# A two-helix minibinder against a Rhodobacterales cAMP-binding protein

An arginine projects from a leucine-rich helix of the target, a cAMP-binding protein from Rhodobacterales, placing a positive charge beside a hydrophobic surface. The starting minibinder, 67 residues long, lays its second helix against this arginine, while its first helix reaches the neighbouring strands.

Target sequence: MLITFSAGDFVYKAQDKPDGAFLIHTGVVEVLSNTGFLLGTLNKGEIFGEIGELLSERRSVSARAKTNCTLMHIEAITLEKKLDECDAALKGILRSLALRLQSADRNYEELWNELQIYKSIKPND

Starting binder: SSGLTKEEIKLIVKSMVKRALQPNGKLKKEAKMSEERKLIIKDLKKVEKLANFDDDFSVDSLIKALN

Computed backbone of the complex, before any changes:
Amino acid sequence: MLITFSAGDFVYKAQDKPDGAFLIHTGVVEVLSNTGFLLGTLNKGEIFGEIGELLSERRSVSARAKTNCTLMHIEAITLEKKLDECDAALKGILRSLALRLQSADRNYEELWNELQIYKSIKPND
Amino acid sequence: SSGLTKEEIKLIVKSMVKRALQPNGKLKKEAKMSEERKLIIKDLKKVEKLANFDDDFSVDSLIKALN
């Protein structure tokens, strides 16, 4: 089922209970950390929101429409069933990947914050 | 009909490759971020082998396209 969002609308926010995943049909979506830090962007043909379903956790990031977007909503029940029926080795690797991506996002934001601190203490610029 | 289809696995792999290599990662610490990225790519190649794609879809081709 296709759902539309206007530029600036949140598809979901960090800490929301996951309600499936989304596939981008048109437009651009921003992925934001819990504090609003831009982690990256996603374009047509790309999926997001799958990590919370893989880990059975609340959204770790926010998703916001950068442009007007049309998204295909993948229901949580459908995704959960597919993951439960999937080969155990594949499911295990996908869950491990989800954890590593969360860690990479936190590390990226930490590095950005460190840089901002160093910039704020440079007296001769 | 059951489990994840090859096309659904391709969508997940594509998303994970892009997120691991996002351009905003220019400020990553060299050693620490590089090691995490290597582990992510290594695991994505395991997904590729398990999915046994019959076409030219691959983790390496996705990485090349993002460069």

Every structure and binding outcome described here comes from computational prediction, and none is measured. A script chooses the mutations and applies them to the incumbent, the best design so far. Residues belong to the binder unless marked as the target's.

## The hydrophobic centre and its charged borders

Design 1 introduces L11→I, M16→F and L44→A. All told, this variant is predicted to bind more strongly than the starting binder. In helix 1, M16 touches target L97 and L101, whereas F16 also reaches target E50, I51, L54 and A98, suggesting that the ring fills a largely hydrophobic hollow more completely. Position 11 moves from target L23 to I47, and A44 in helix 2 keeps only a trace of the leucine's contact with target L97. No mutation is tested alone, and all three carry forward.

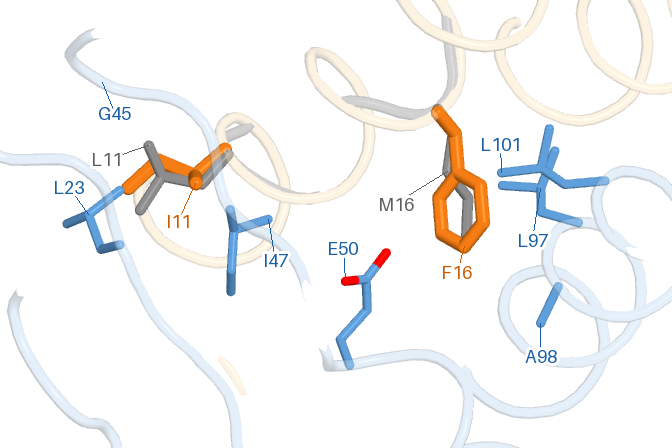
M16→F and L11→I near target L23, I47, L97 and L101, with old side chains gray, new ones orange and target residues blue. Only one of the repeated predictions is pictured each time, with dashes for its possible hydrogen bonds; a bond that most other predictions lack is treated as absent in the text.

Design 2 pairs E8→S in helix 1 with L39→I in helix 2. This binder is predicted to underperform the incumbent by a wide margin. E8 forms a salt bridge with target K82, and L39 rests against target R100. The variant cannot be placed reliably, so its contacts are unknown, but a short, neutral serine could not keep that salt bridge.

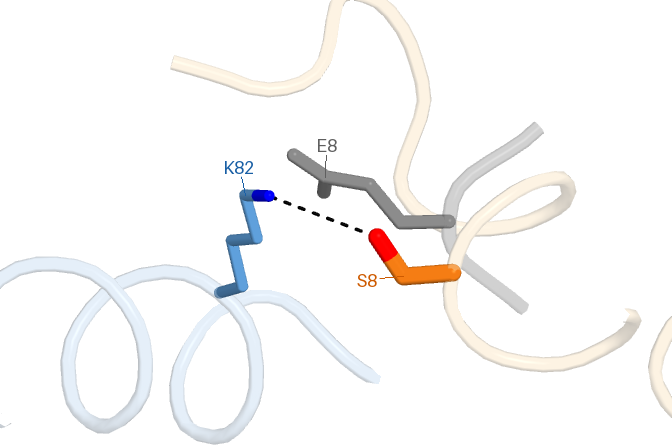
E8→S beside target K82.

Design 3 combines K28→I, D43→F and L50→I. Its computed affinity comes out far behind the incumbent's. D43 in helix 2 hydrogen-bonds to target S96 and pairs with the target's arginine, R100. Phenylalanine covers the same patch but makes neither polar interaction, a plausible source of the loss. Position 50 also leaves target A89 and only grazes target I93, while loop residue I28 gains a contact with target Y108.

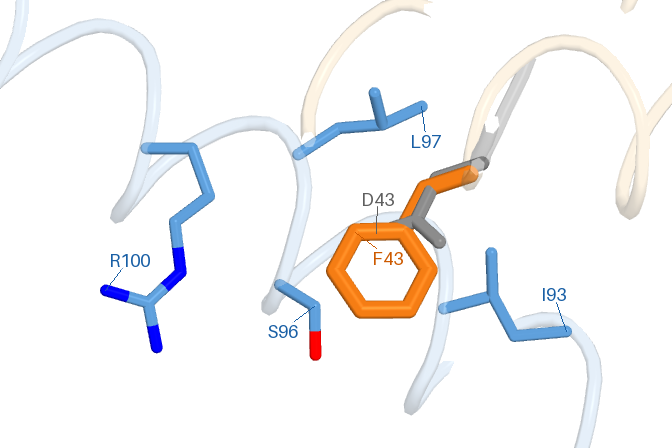
D43→F among target I93, S96, L97 and R100.

Design 4 places E8→W and I12→Y in helix 1. Under these mutations, predicted binding is much worse. The salt bridge from E8 to target K82 is no longer possible, and a larger ring replaces I12 where it lies against target I47. Crowding may contribute, though there is no dependable model of the complex to confirm it.

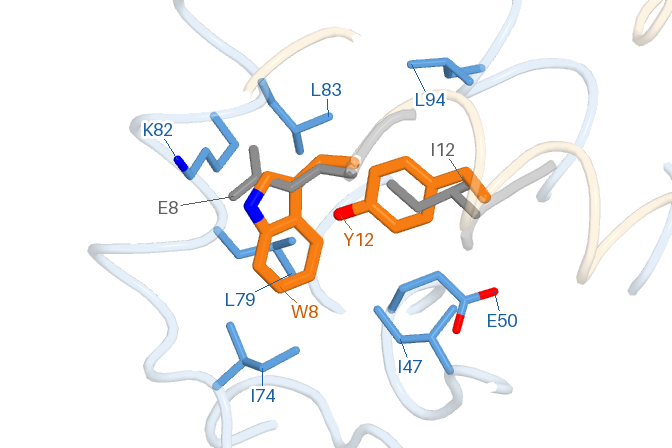
I12→Y and E8→W near target I47, E50, I74 and K82.

Design 5 carries G3→N, F16→M and Q22→E. Overall, it is expected to bind far more weakly. Methionine loses the ring's contacts with target I51 and L54. In the N-terminal loop, N3 keeps the backbone hydrogen bond to target K82 but loses the one to target E85. E22 preserves the hydrogen bonding to target T41, so the changes at positions 16 and 3 are the more visible costs.

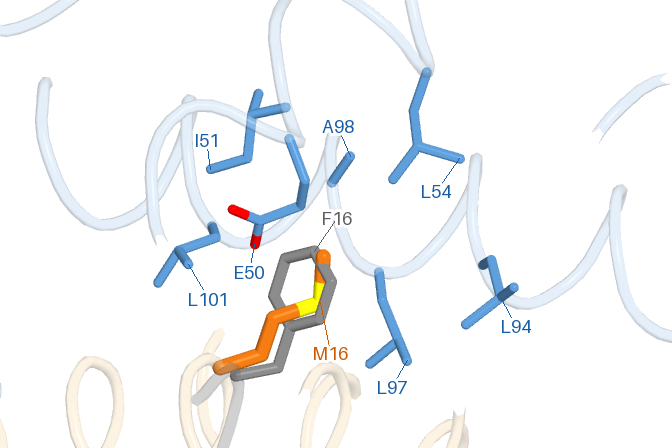
F16→M among target I51, L54, L97 and L101.

Design 6 introduces G3→S, E36→F and D54→S. In the prediction, it falls well short of the incumbent. E36 in helix 2 hydrogen-bonds to target S103 and N107, whereas phenylalanine merely lies against target S103 and A104. S3 loses the backbone hydrogen bonds to target K82 and E85, and loop position 54 has no lasting contact in either form. The binder also shifts on the target, perhaps because these polar anchors help to position it.

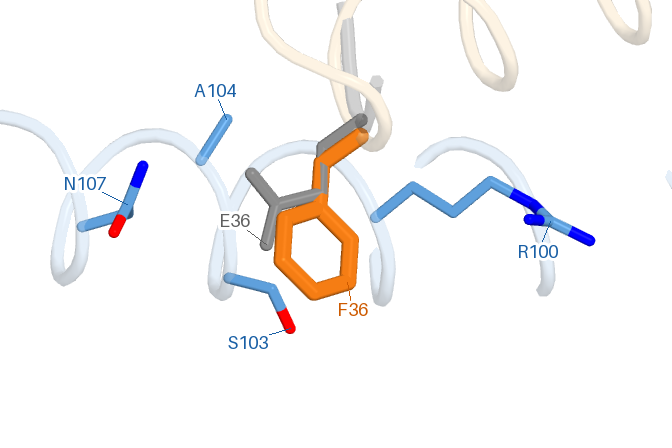
E36→F beside target R100, S103, A104 and N107.

## Helix 1 between the target's strands and helices

Design 7 combines S15→A, R19→H and V47→T. Set against the incumbent, its predicted affinity comes out far behind. S15 hydrogen-bonds to the backbone of target I47, and R19 runs past target V31, L42 and L101 to pair with target D105. In helix 2, V47 meets target L90 and I93. No trustworthy arrangement emerges for the variant, and each mutation could matter: alanine lacks the hydroxyl, histidine is shorter and mostly neutral, and threonine brings polarity to a hydrophobic patch.

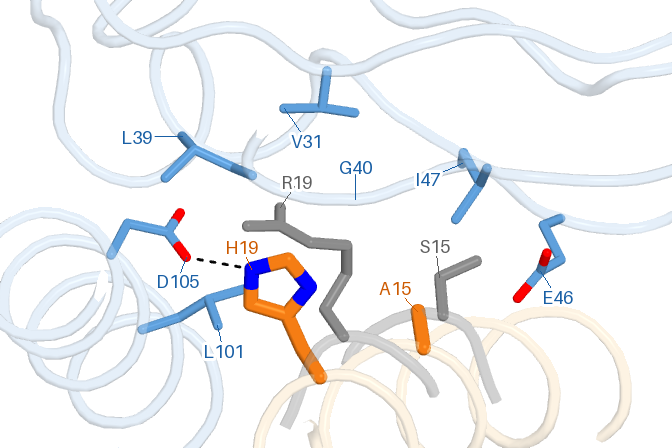
R19→H and S15→A near target V31, I47, L101 and D105.

Design 8 pairs F16→M with L39→I. With this pair, modelled binding is worse. M16 retains target I51, L97 and A98 but loses target E50, L54 and L101, and I40 also slips away from target L97 and L101. I39 still touches target R100, as the leucine does. Together with design 5, this suggests that methionine fills the centre less well than phenylalanine.

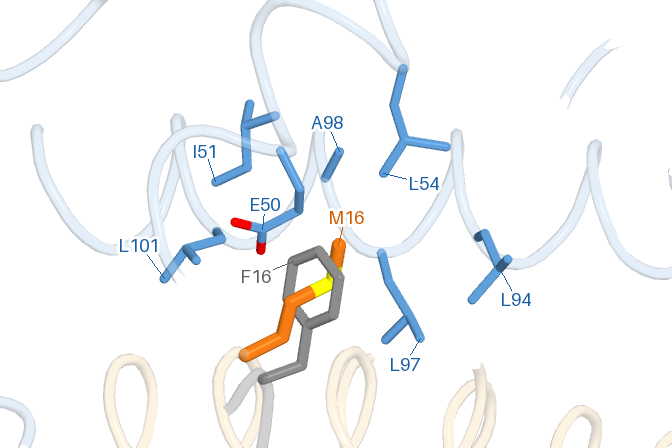
F16→M with target E50, I51, L54, L97, A98 and L101.

Design 9 carries G3→E and I11→G. Taken together, these mutations are predicted to strengthen binding. I11 meets target I47 through its side chain, but G11 forms a backbone-to-backbone hydrogen bond with it, probably because glycine lets the helix approach the strand. E8 gains target I47 and I74, and I12 gains target E50, although S15 loses its packing against target I47 and F16 loses target L54. E3 keeps the backbone bond to target K82 and exchanges the one to target E85 for packing. Their separate effects are unresolved, and both mutations enter the incumbent.

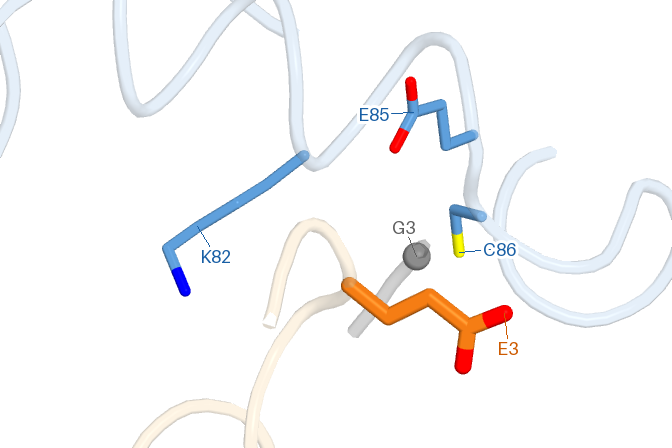
G3→E beside target K82, E85 and C86.

Design 10 introduces E7→H, R19→D and K26→G. The resulting binder is computed to underperform the incumbent badly. Neither E7 nor K26 has a persistent target contact, which points toward position 19. Aspartate lacks arginine's reach across target V31, L42 and L101, and would offer a like charge to target D105. This remains an inference, since the variant's placement is uncertain.

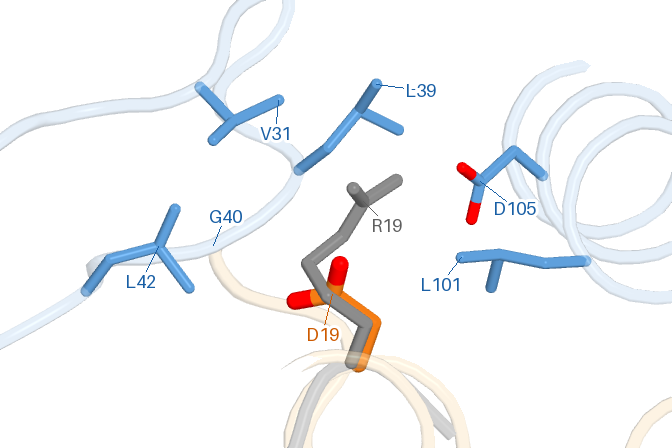
R19→D near target V31, L42, L101 and D105.

Design 11 combines R19→Y, L27→M and D43→Y. Its expected affinity trails the incumbent's by a long way. The tyrosines cannot replace the salt bridges from R19 to target D105 and from D43 to target R100, and methionine alters a loop residue that rests on target Y108 and L111. The complex is too uncertain to reveal new contacts, but the lost charge pairing is a likely cause.

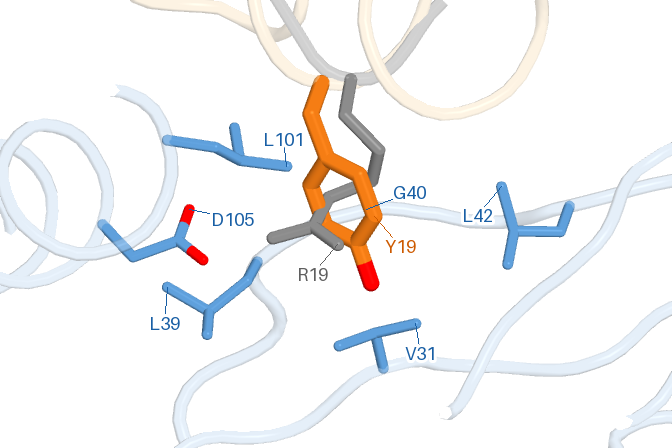
R19→Y near target V31, L42, L101 and D105.

## The loops and helical flanks

Design 12 pairs E3→G with D43→L. Under these changes, computed binding is worse. Leucine stays against target I93, S96 and L97 but gives up the hydrogen bond to target S96 and the salt bridge to target R100. G3 keeps its backbone bond to target K82 and loses contact with target E85. As in design 3, hydrophobic packing seems a poor substitute for the aspartate's polar interactions.

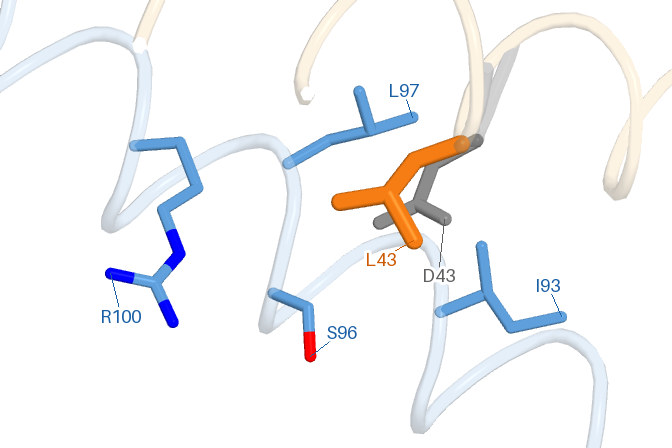
D43→L among target I93, S96, L97 and R100.

Design 13 places G11→L and Q22→P in helix 1. All told, the variant is predicted to bind more weakly. L11 only brushes target L23, G45 and I47, and the backbone bond to that isoleucine disappears. E8 also loses target I47 and I74, consistent with the helix being held off the strand. Proline forfeits the hydrogen bonding of Q22 to target T41, so either mutation could be responsible.

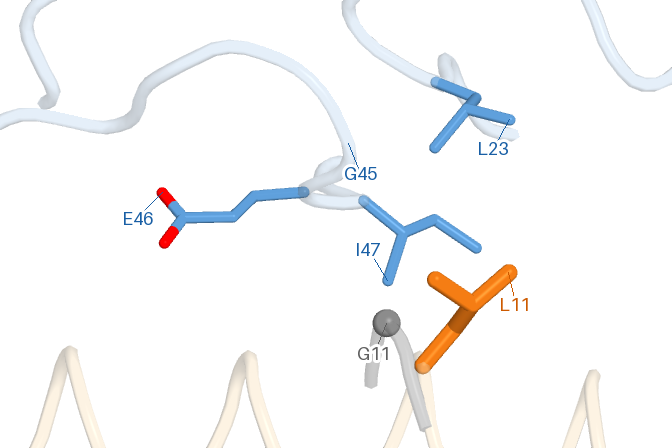
G11→L beside target L23, G45, E46 and I47.

Design 14 carries K26→E and K46→M. This binder is predicted to outbind the incumbent. In the loop between the helices, K26 has no stable partner, whereas E26 rests on target L115. Nearby, L27 gains target W112, E30 gains target L111 and K32 gains target N107. In helix 2, M46 touches target I93 just as lysine does, and its uncharged side chain may suit that surface better. The gain could come from either site, and both mutations carry forward.

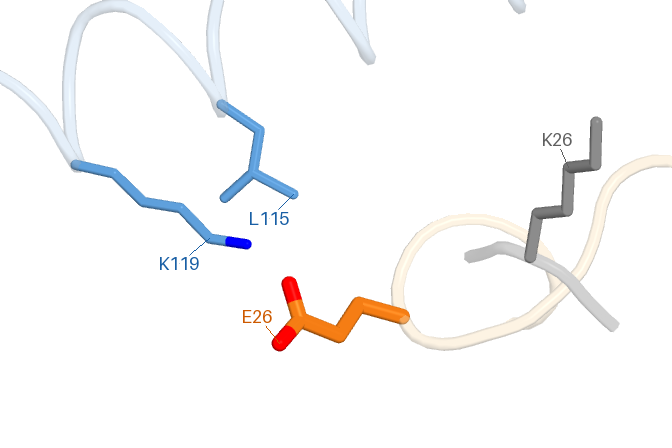
K26→E near target L115 and K119, with the old binder laid onto the new pose.

Design 15 combines E8→V, G11→Q and L50→F. Its modelled affinity comes out far behind the incumbent's. V8 still touches target K82 but loses the salt bridge, along with target I47 and I74. Q11 replaces the backbone bond to target I47 with packing, and F50 leaves target A89 and L90 for target I93. New contacts from T5 and I9 apparently do not compensate.

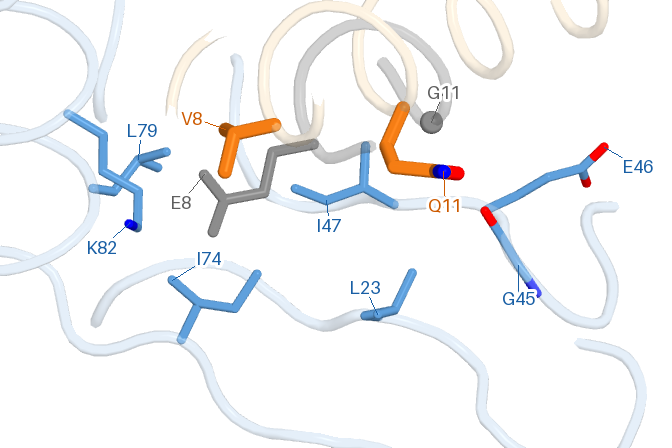
E8→V and G11→Q near target E46, I47, I74 and K82.

Design 16 pairs I9→T with D43→P. Under this pair, predicted binding is far worse. Threonine makes the contact from helix 1 to target L90 less hydrophobic. Proline removes the carboxylate that engages target S96 and R100, and may also distort helix 2. These explanations rest on chemistry, as the variant finds no convincing position on the target.

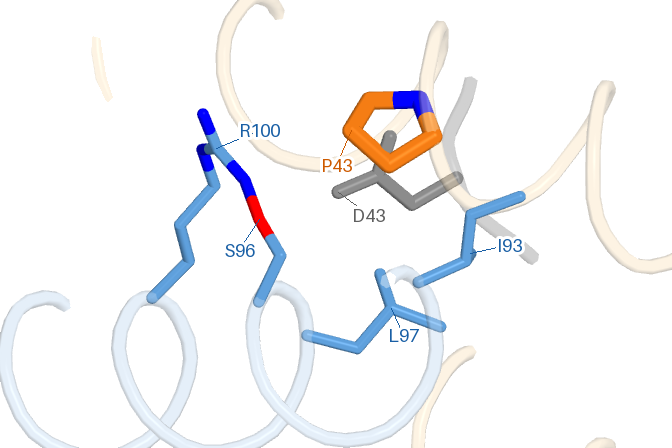
D43→P among target I93, S96, L97 and R100.

Design 17 introduces S2→K and K32→I. On balance, it is expected to bind more weakly. S2 lies against target K81 and hydrogen-bonds to target E85, while K2 only skims this region, possibly repelled by target K81 and K82. In helix 2, position 32 moves from target N107 to L111, while E30 loses target L111 and M33 loses target N107 and Y108.

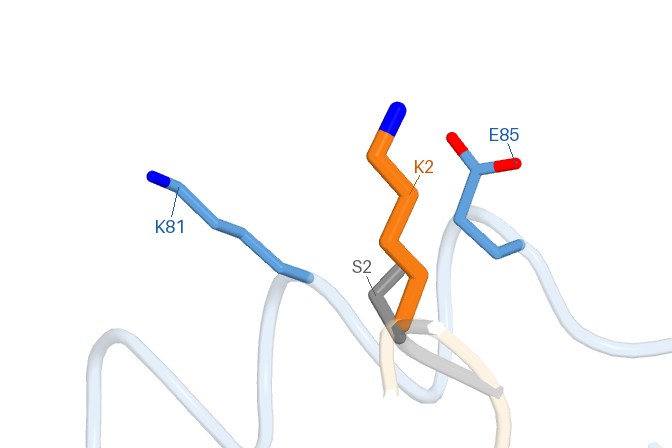
S2→K beside target K81 and E85.

## The whole interface

Design 14 is the best overall and is predicted to bind far more strongly than the starting binder. It accumulates G3→E, L11→G, M16→F, K26→E, L44→A and K46→M.

Final binder: SSELTKEEIKGIVKSFVKRALQPNGELKKEAKMSEERKLIIKDAKMVEKLANFDDDFSVDSLIKALN

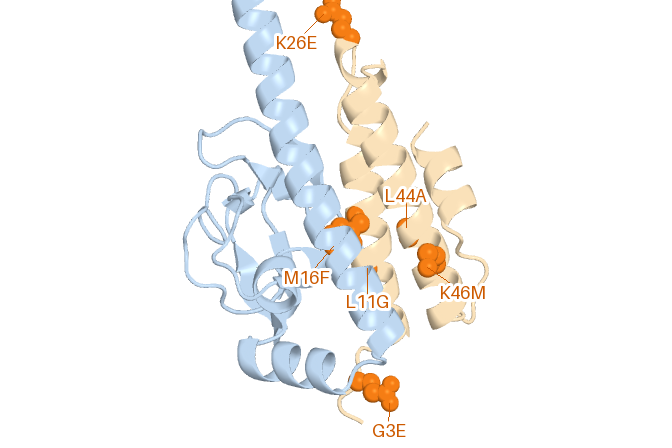
The final complex, with the target pale blue, the binder pale orange and side chains that differ from the start shown as orange spheres.

Because mutations always come in groups, preferences at single positions are inferred. The predictions favor a hydrophobic centre, with phenylalanine at 16 against target I51, L97, A98 and L101, supported by I9, I40, V47 and L50 along the target's helix. At the strands, they favor glycine at 11 for backbone bonding to target I47, and hydrogen-bonding side chains at 15 and 22. Around this centre they favor matched charges: E8 with target K82, R19 with target D105, and D43 with target R100. They also favor polar contacts from S2 to target E85 and from E36 to target S103 and N107, and a connecting loop that reaches target W112 and L115.

The changes to avoid, by the same predictions, are neutralizing or reversing those charges, replacing polar anchors with aromatic rings, restoring bulk at position 11, and putting proline at helical positions that contact the target.